User: How does a small protein grip a helical surface where charged side chains sit beside exposed hydrophobic ones? The target is a Sel1 repeat family protein from Burkholderiales, and the design is an 81-residue minibinder.

Target: MTETTERICACSVPTAALLLDRSERTLQRWCEDGTLQVVHRDARRGSRQLVNLAQVLEFFGPHSAPDFAALIEAADTGHAEAETDLGLALLQEGKAVAAVAFFQRAARQDHPEAMHWLYRCYREGLGIERDENLAMMWLHKAAAQGHVIAQAQTSALRDLAVQQLASGAAARQAG

Starting binder: MTEKQERNRHFLNQELRGKVSMRPFIATLDEAKAIFERAFDAAAAEAKAKNDLAFVELTNSKGKVIRAYGYSPQFGRKRLI

Computed backbone of the complex, before any changes:
């Protein structure tokens, strides 16, 4: 008789902490007191502690995204596209603070779409304090990485500013 | 939410005169494109009247951009994606 082992969906403590908007220290204490089950899967050099993702999602609460656990597992691998996809799903769930955290992880890898989302988040204060200077920095970084819409926005902003300066100079000279 | 509803889940991402918004909605792809076209027409008209900028994009539930248009005084209305 072969023993059948159910696969437990799992994610790292840092990912779980971001999802729940909690400190990693809090999640570590939950692991220590048994509140959150530690799952030991293919330990890597530098040892990542994995936790039961189904339990994490119980703390997260209701969600409507299909295959949400799989989306989280993909983002937990550190691939920038998966991190960006999870950030968008988190925005859909009303979890803007968590979404920004995953956009930041992807943007640190020069992912253009994540940079462009950080621009929007800083511009409107979505999940992070509004900051026009940081918003413009992220817009220009996205454009530099080939983001088509960011490039158009950057060019249009430059052209508009030049137009307004020229109009202002003409008015002063006339007056 | 059913898998059918999720396939039909779309977002309008809009920047109009420096203000950014994201609006989710449920529609078939053809309906979503029509909604996008009307939203862009309205945003571009307002931007033109105020000598300002408008950018609108349509994304699917997986975050992929299906269409994106922009307006500026310099280039007028332009398909970006």
């Amino acid at each position: 008789m072969t023993e059948t082992t159910e696969r437990i969906c799992a994610c790292s403590v840092p990912t779980a902490a971001l999802l729940l908007d909690r400190s990693e220290r809090t999640l570590q204490r939950w692991c220590e007191d048994g509140t959150l089950q530690v799952v030991h899967r293919d330990a890597r050099r530098g040892s990542r502690q994995l936790v039961n993702l189904a339990q994490v999602l119980e703390f997260f609460g209701p969600h409507s995204a299909p295959d949400f656990a799989a989306l989280i597992e993909a983002a937990d691998t550190g691939h920038a596209e998966a991190e960006t996809d999870l950030g968008l799903a988190l925005l859909q769930e009303g979890k803007a603070v968590a979404a920004v955290a995953f956009f930041q992880r992807a943007a640190r890898q020069d992912h253009p779409e994540a940079m462009h989302w950080l621009y929007r988040c800083y511009r409107e204060g979505l999940g992070i304090e509004r900051d026009e200077n940081l918003a413009m920095m992220w817009l220009h970084k996205a454009a530099a990485q080939g983001h088509v819409i960011a490039q158009a926005q950057t060019s249009a902003l430059r052209d508009l500013a030049v137009q307004q300066l020229a109009s202002g100079a003409a008015a002063r000279q006339a007056g | 939410m059913t898998e059918k509803q999720e396939r039909n889940r779309h977002f309008l991402n809009q920047e109009l005169r420096g203000k950014v918004s994201m609006r989710p909605f449920i529609a078939t792809l053809d309906e979503a494109k029509a909604i996008f076209e009307r939203a862009f027409d309205a945003a571009a008209a307002e931007a033109k009247a105020k000598n300002d900028l408008a950018f609108v994009e349509l994304t699917n539930s997986k975050g992929k951009v299906i269409r994106a248009y922009g307006y500026s005084p310099q280039f007028g209305r332009k398909r970006l994606i």

Model: It has to cover nonpolar surface while giving buried polar groups partners. At the start, binder Glu15 and Glu57 face the polar region around target Tyr119 and Arg120, while binder Leu53 and Phe55 lie against the stretch from target Ala152 to Leu160. All structures and binding outcomes here are predictions, with no measurements behind them.

User: What does G18T+N51G do?

Model: This mutant is expected to be a far weaker binder. In the binder's loops, Gly18 has a backbone hydrogen bond to target Arg123, and Asn51 grazes target Leu160 and Gln163. After the swaps, no reliable pose emerges. Either could disturb a loop's shape, but their effects cannot be separated.

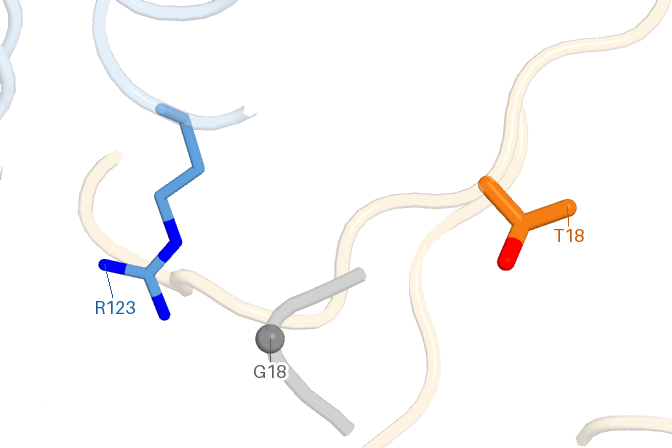
G18T is overlaid on the earlier pose near target Arg123, with the old residue gray, the new one orange and the target blue. Dashes in these pictures mark polar contacts in a single prediction; the text goes by what most predictions agree on, which may be fewer bonds.

User: And R9T?

Model: A much weaker binder is expected. Binder Arg9, on the first strand, rests against target Gln92, whereas threonine leaves the binder without a convincing placement. The shorter side chain may lack the necessary reach.

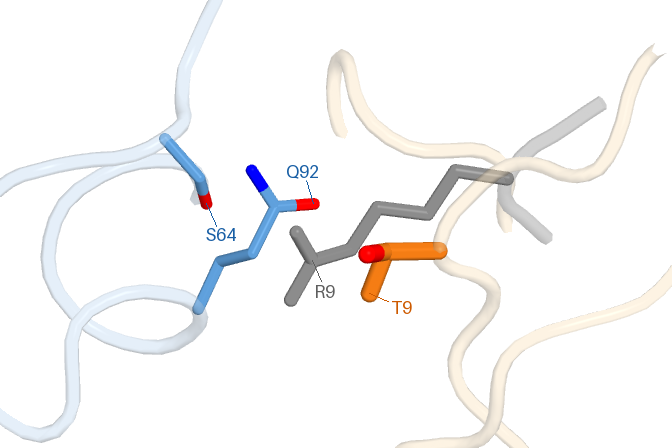
R9T is shown with target Ser64 and Gln92.

User: What about G18H?

Model: It is expected to be a stronger binder and becomes the incumbent, the design that subsequent swaps build on. Binder His18 only brushes target Arg123, giving up glycine's backbone hydrogen bond, but binder Glu15 gains a salt bridge to target Arg120. The benefit may therefore be indirect, through how the loop positions the neighboring strand.

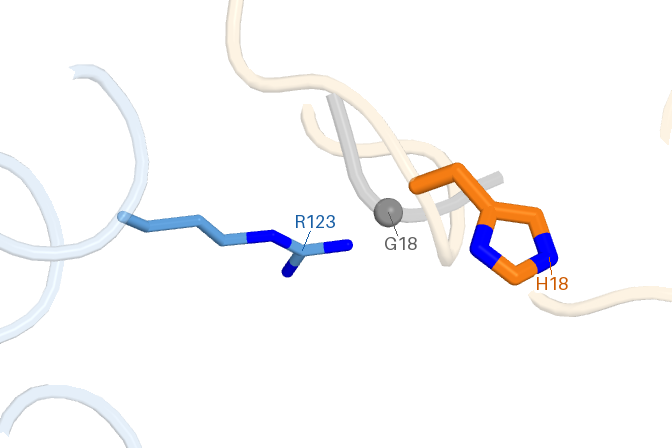
G18H appears beside target Arg123.

User: How does E57D fare?

Model: Expect a far weaker binder than the incumbent. From the third strand, binder Glu57 forms a salt bridge with target Arg120 and touches target Ile149, despite the like charge of target Glu113 nearby. Aspartate yields no dependable pose. It keeps the charge but is one carbon shorter, suggesting that reach matters.

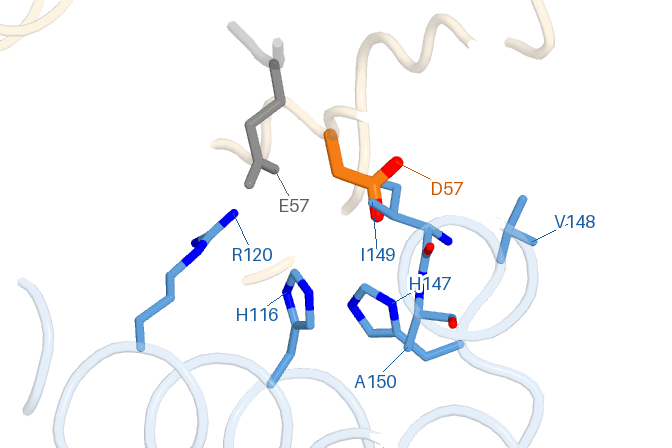
E57D is overlaid on the earlier pose, with target residues including Arg120 and Ile149.

User: What happens with E15L+F55I?

Model: This pair is expected to make a much weaker binder. Binder Glu15 hydrogen-bonds to target Tyr119 and Gln153 besides pairing with target Arg120, and binder Phe55 covers target Ala152, Gln153 and Ala156. The mutant cannot be placed reliably. Leucine cannot supply those polar bonds and isoleucine lacks the flat ring, so either strand swap could be responsible.

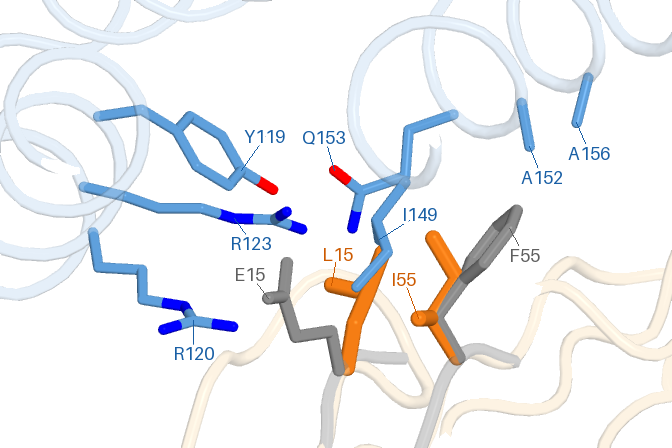
E15L+F55I is overlaid on the earlier pose near target Tyr119, Arg120, Gln153 and Ala156.

User: And P73Q?

Model: Predicted binding is about the same, so the incumbent stays. Binder Pro73, in a loop, leans on target Leu160, while glutamine just skims target Gln163. Binder Arg9 gains hydrogen bonds to target Ser64 and the backbone of target Gln92, but binder Val20 loses its backbone hydrogen bond to target Glu124. These changes may cancel.

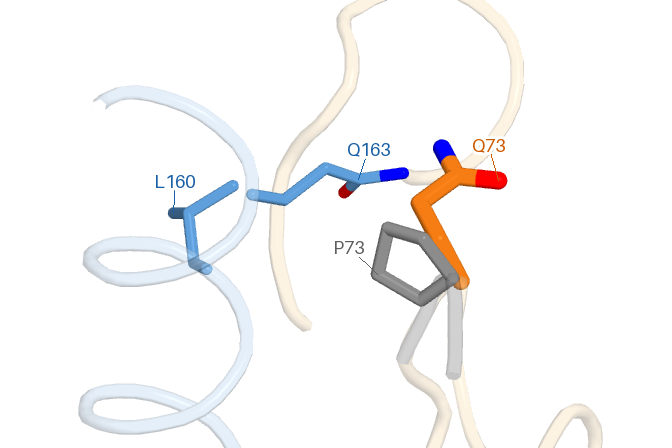
P73Q is drawn with target Leu160 and Gln163.

User: What comes of R17M+K19I?

Model: The expectation is a far weaker binder. The binder's loop residue Arg17 makes a backbone hydrogen bond to target Arg123 and lies against target Leu160; binder Lys19, on the second strand, lightly touches target Arg123 and Glu124. No trustworthy pose remains afterward. Trading both charges for hydrophobic groups may unsettle this turn, though neither swap is isolated.

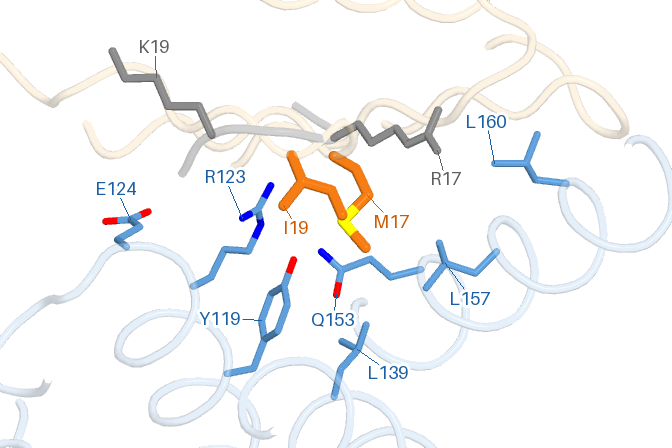
R17M+K19I is shown among target residues including Arg123, Glu124 and Leu160.

User: How about L16Q+M22Y?

Model: It is expected to be a comparable binder and is not carried forward. Binder position 16 keeps its backbone hydrogen bond to target Arg123, which needs no particular side chain, and binder Tyr22 meets target Trp117 as methionine does. Elsewhere, binder Val20's bond to target Glu124 disappears, but so does binder Glu57's unfavorable closeness to target Glu113.

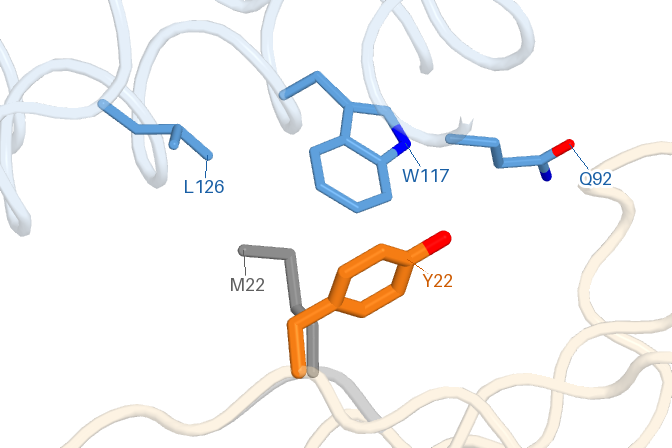
M22Y appears with target Gln92, Trp117 and Leu126.

User: And D52I+F75W?

Model: Expected binding hardly changes, and the incumbent stands. In the binder's loops, position 52 still grazes target Leu160 and position 75 still sits on target Ala156. The pose shifts, gaining contacts with target Glu132 and Asn133 while losing others with target Gln92, Arg120 and Glu124, apparently an even trade.

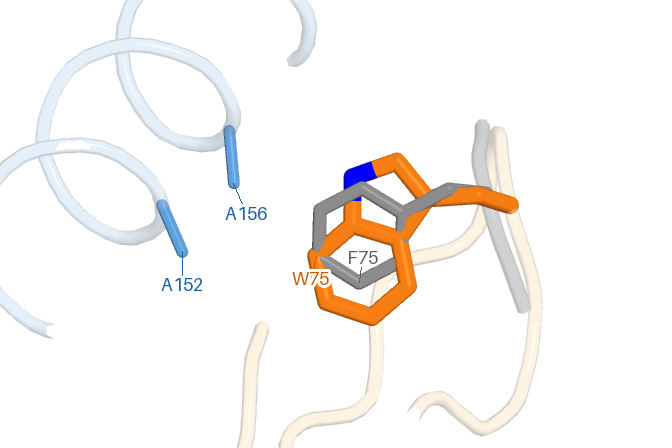
F75W is shown beside target Ala152 and Ala156.

User: What does E6R+T59R give?

Model: A stronger binder is expected, and this becomes the incumbent. Neither old residue has a steady target contact in the G18H design. Now binder Arg6, in the first helix, meets target Pro66. On the third strand, binder Arg59 forms a salt bridge with target Glu113 and lies against target Trp117. These gains plausibly outweigh its proximity to the positive target Arg120 and the loss of binder Val20's backbone bond, but neither swap earns the credit alone.

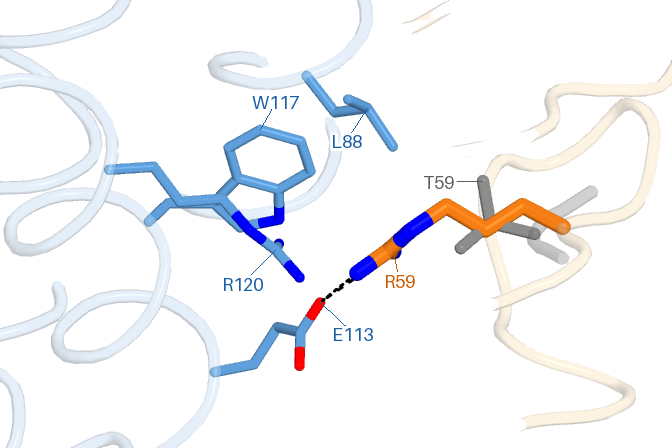
T59R is drawn with target Leu88, Glu113, Trp117 and Arg120.

User: What about V20F?

Model: This mutant is expected to be a stronger binder and takes over as incumbent. Binder Val20, on the second strand, touches target Arg123 and Glu124; phenylalanine lies against target Trp117, Arg120 and Glu124. Its broad ring probably suits the indole and the nonpolar stems of the charged residues. Nearby, binder Glu15 and Lys19 gain contacts with target Arg123, and binder Met22 reaches target Leu91.

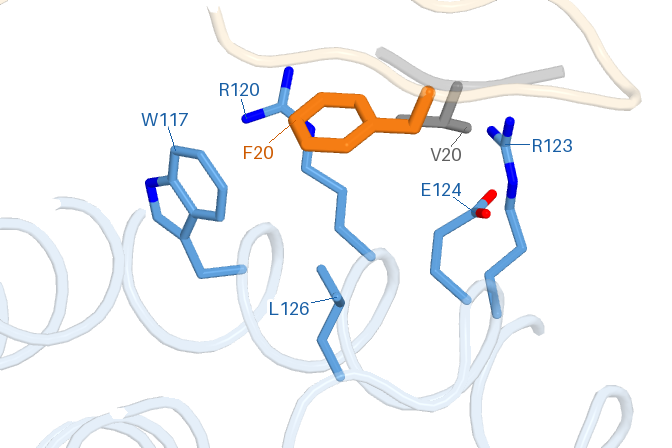
V20F sits among target Trp117, Arg120, Arg123, Glu124 and Leu126.

User: And F11R?

Model: It is expected to be a much weaker binder. Binder Phe11, on the first strand, rests on target Gln92, and arginine gives no credible pose. Losing the ring or adding charge near other binder arginines might matter, but the contact alone hardly explains so large a drop.

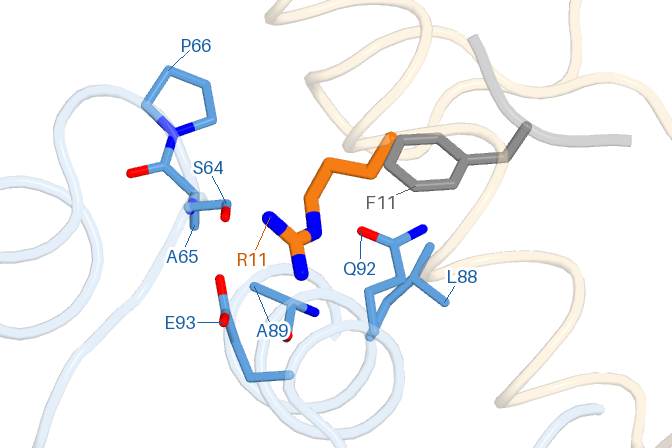
F11R is overlaid on the earlier pose near target Pro66, Leu88 and Gln92.

User: How does L53F compare?

Model: Expect a far weaker binder. The binder's loop residue Leu53 nestles against target Ala156, Leu157 and Leu160, while phenylalanine holds no consistent contact. The pose shifts, and binder Glu15 and Leu16 lose interactions with target Arg123. The ring may fit this patch poorly despite being hydrophobic.

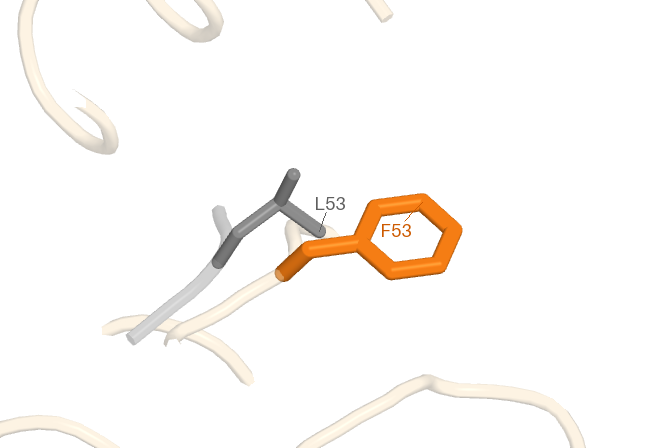
L53F is shown with the old binder overlaid on the new pose and no target residue close enough to draw.

User: What about K19S?

Model: Binding is expected to stay roughly level, so lysine remains. Either residue at binder position 19 hydrogen-bonds to target Arg123 through the backbone, which probably explains the tolerance.

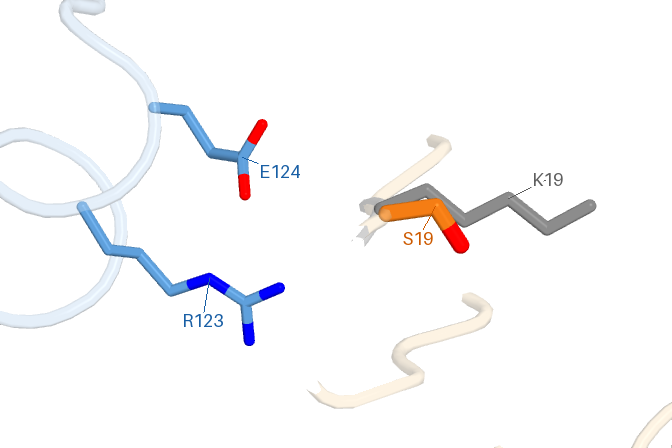
K19S appears with target Arg123 and Glu124.

User: And L53K?

Model: A much weaker binder is expected. Binder Leu53's contacts with target Ala156, Leu157 and Leu160 give way to an uncertain placement. Lysine would bring charge to a nonpolar patch; together with L53F, this suggests that both shape and hydrophobicity matter.

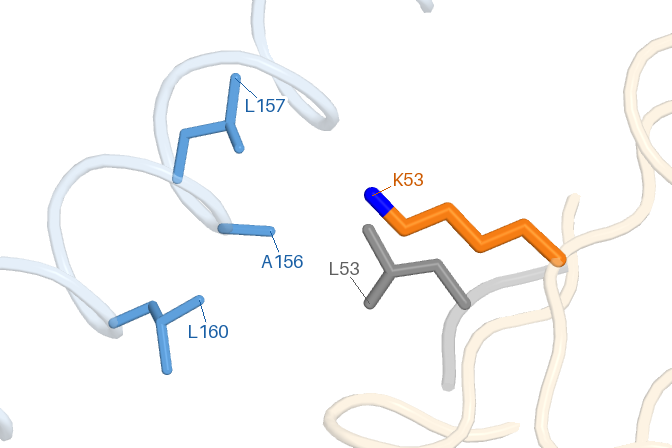
L53K is drawn with target Ala156, Leu157 and Leu160.

User: Where does that leave the design?

Model: The best overall carries E6R+G18H+V20F+T59R. It is expected to be a far stronger binder than the start, with a confidently modelled interface.

Final binder: MTEKQRRNRHFLNQELRHKFSMRPFIATLDEAKAIFERAFDAAAAEAKAKNDLAFVELRNSKGKVIRAYGYSPQFGRKRLI

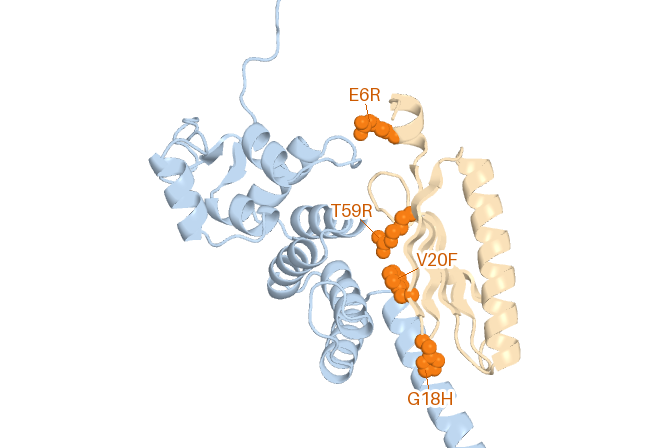
The final complex shows the target in pale blue, the binder in pale orange and the changed side chains as orange spheres.

User: What does this target want from a binder?

Model: The predictions favor long, complementary charged side chains: binder Glu15 and Glu57 around target Arg120, and binder Arg59 facing target Glu113, though Arg59 is assessed only together with binder Arg6. They favor aromatic rings at binder positions 11 and 20, against target Gln92 and Trp117 respectively, with binder Arg9 retained and His18 in the turn. Along the target's Ala152 to Leu160 stretch, they favor nonpolar cover from binder Leu53 and Phe55.

Binder positions 16 and 19, which bond through the backbone, tolerate the polar replacements tried. The swaps to avoid are those that shorten binder Arg9 or Glu57, put arginine at 11, strip the charges from 17 and 19 together, or bring a ring or a charge to 53.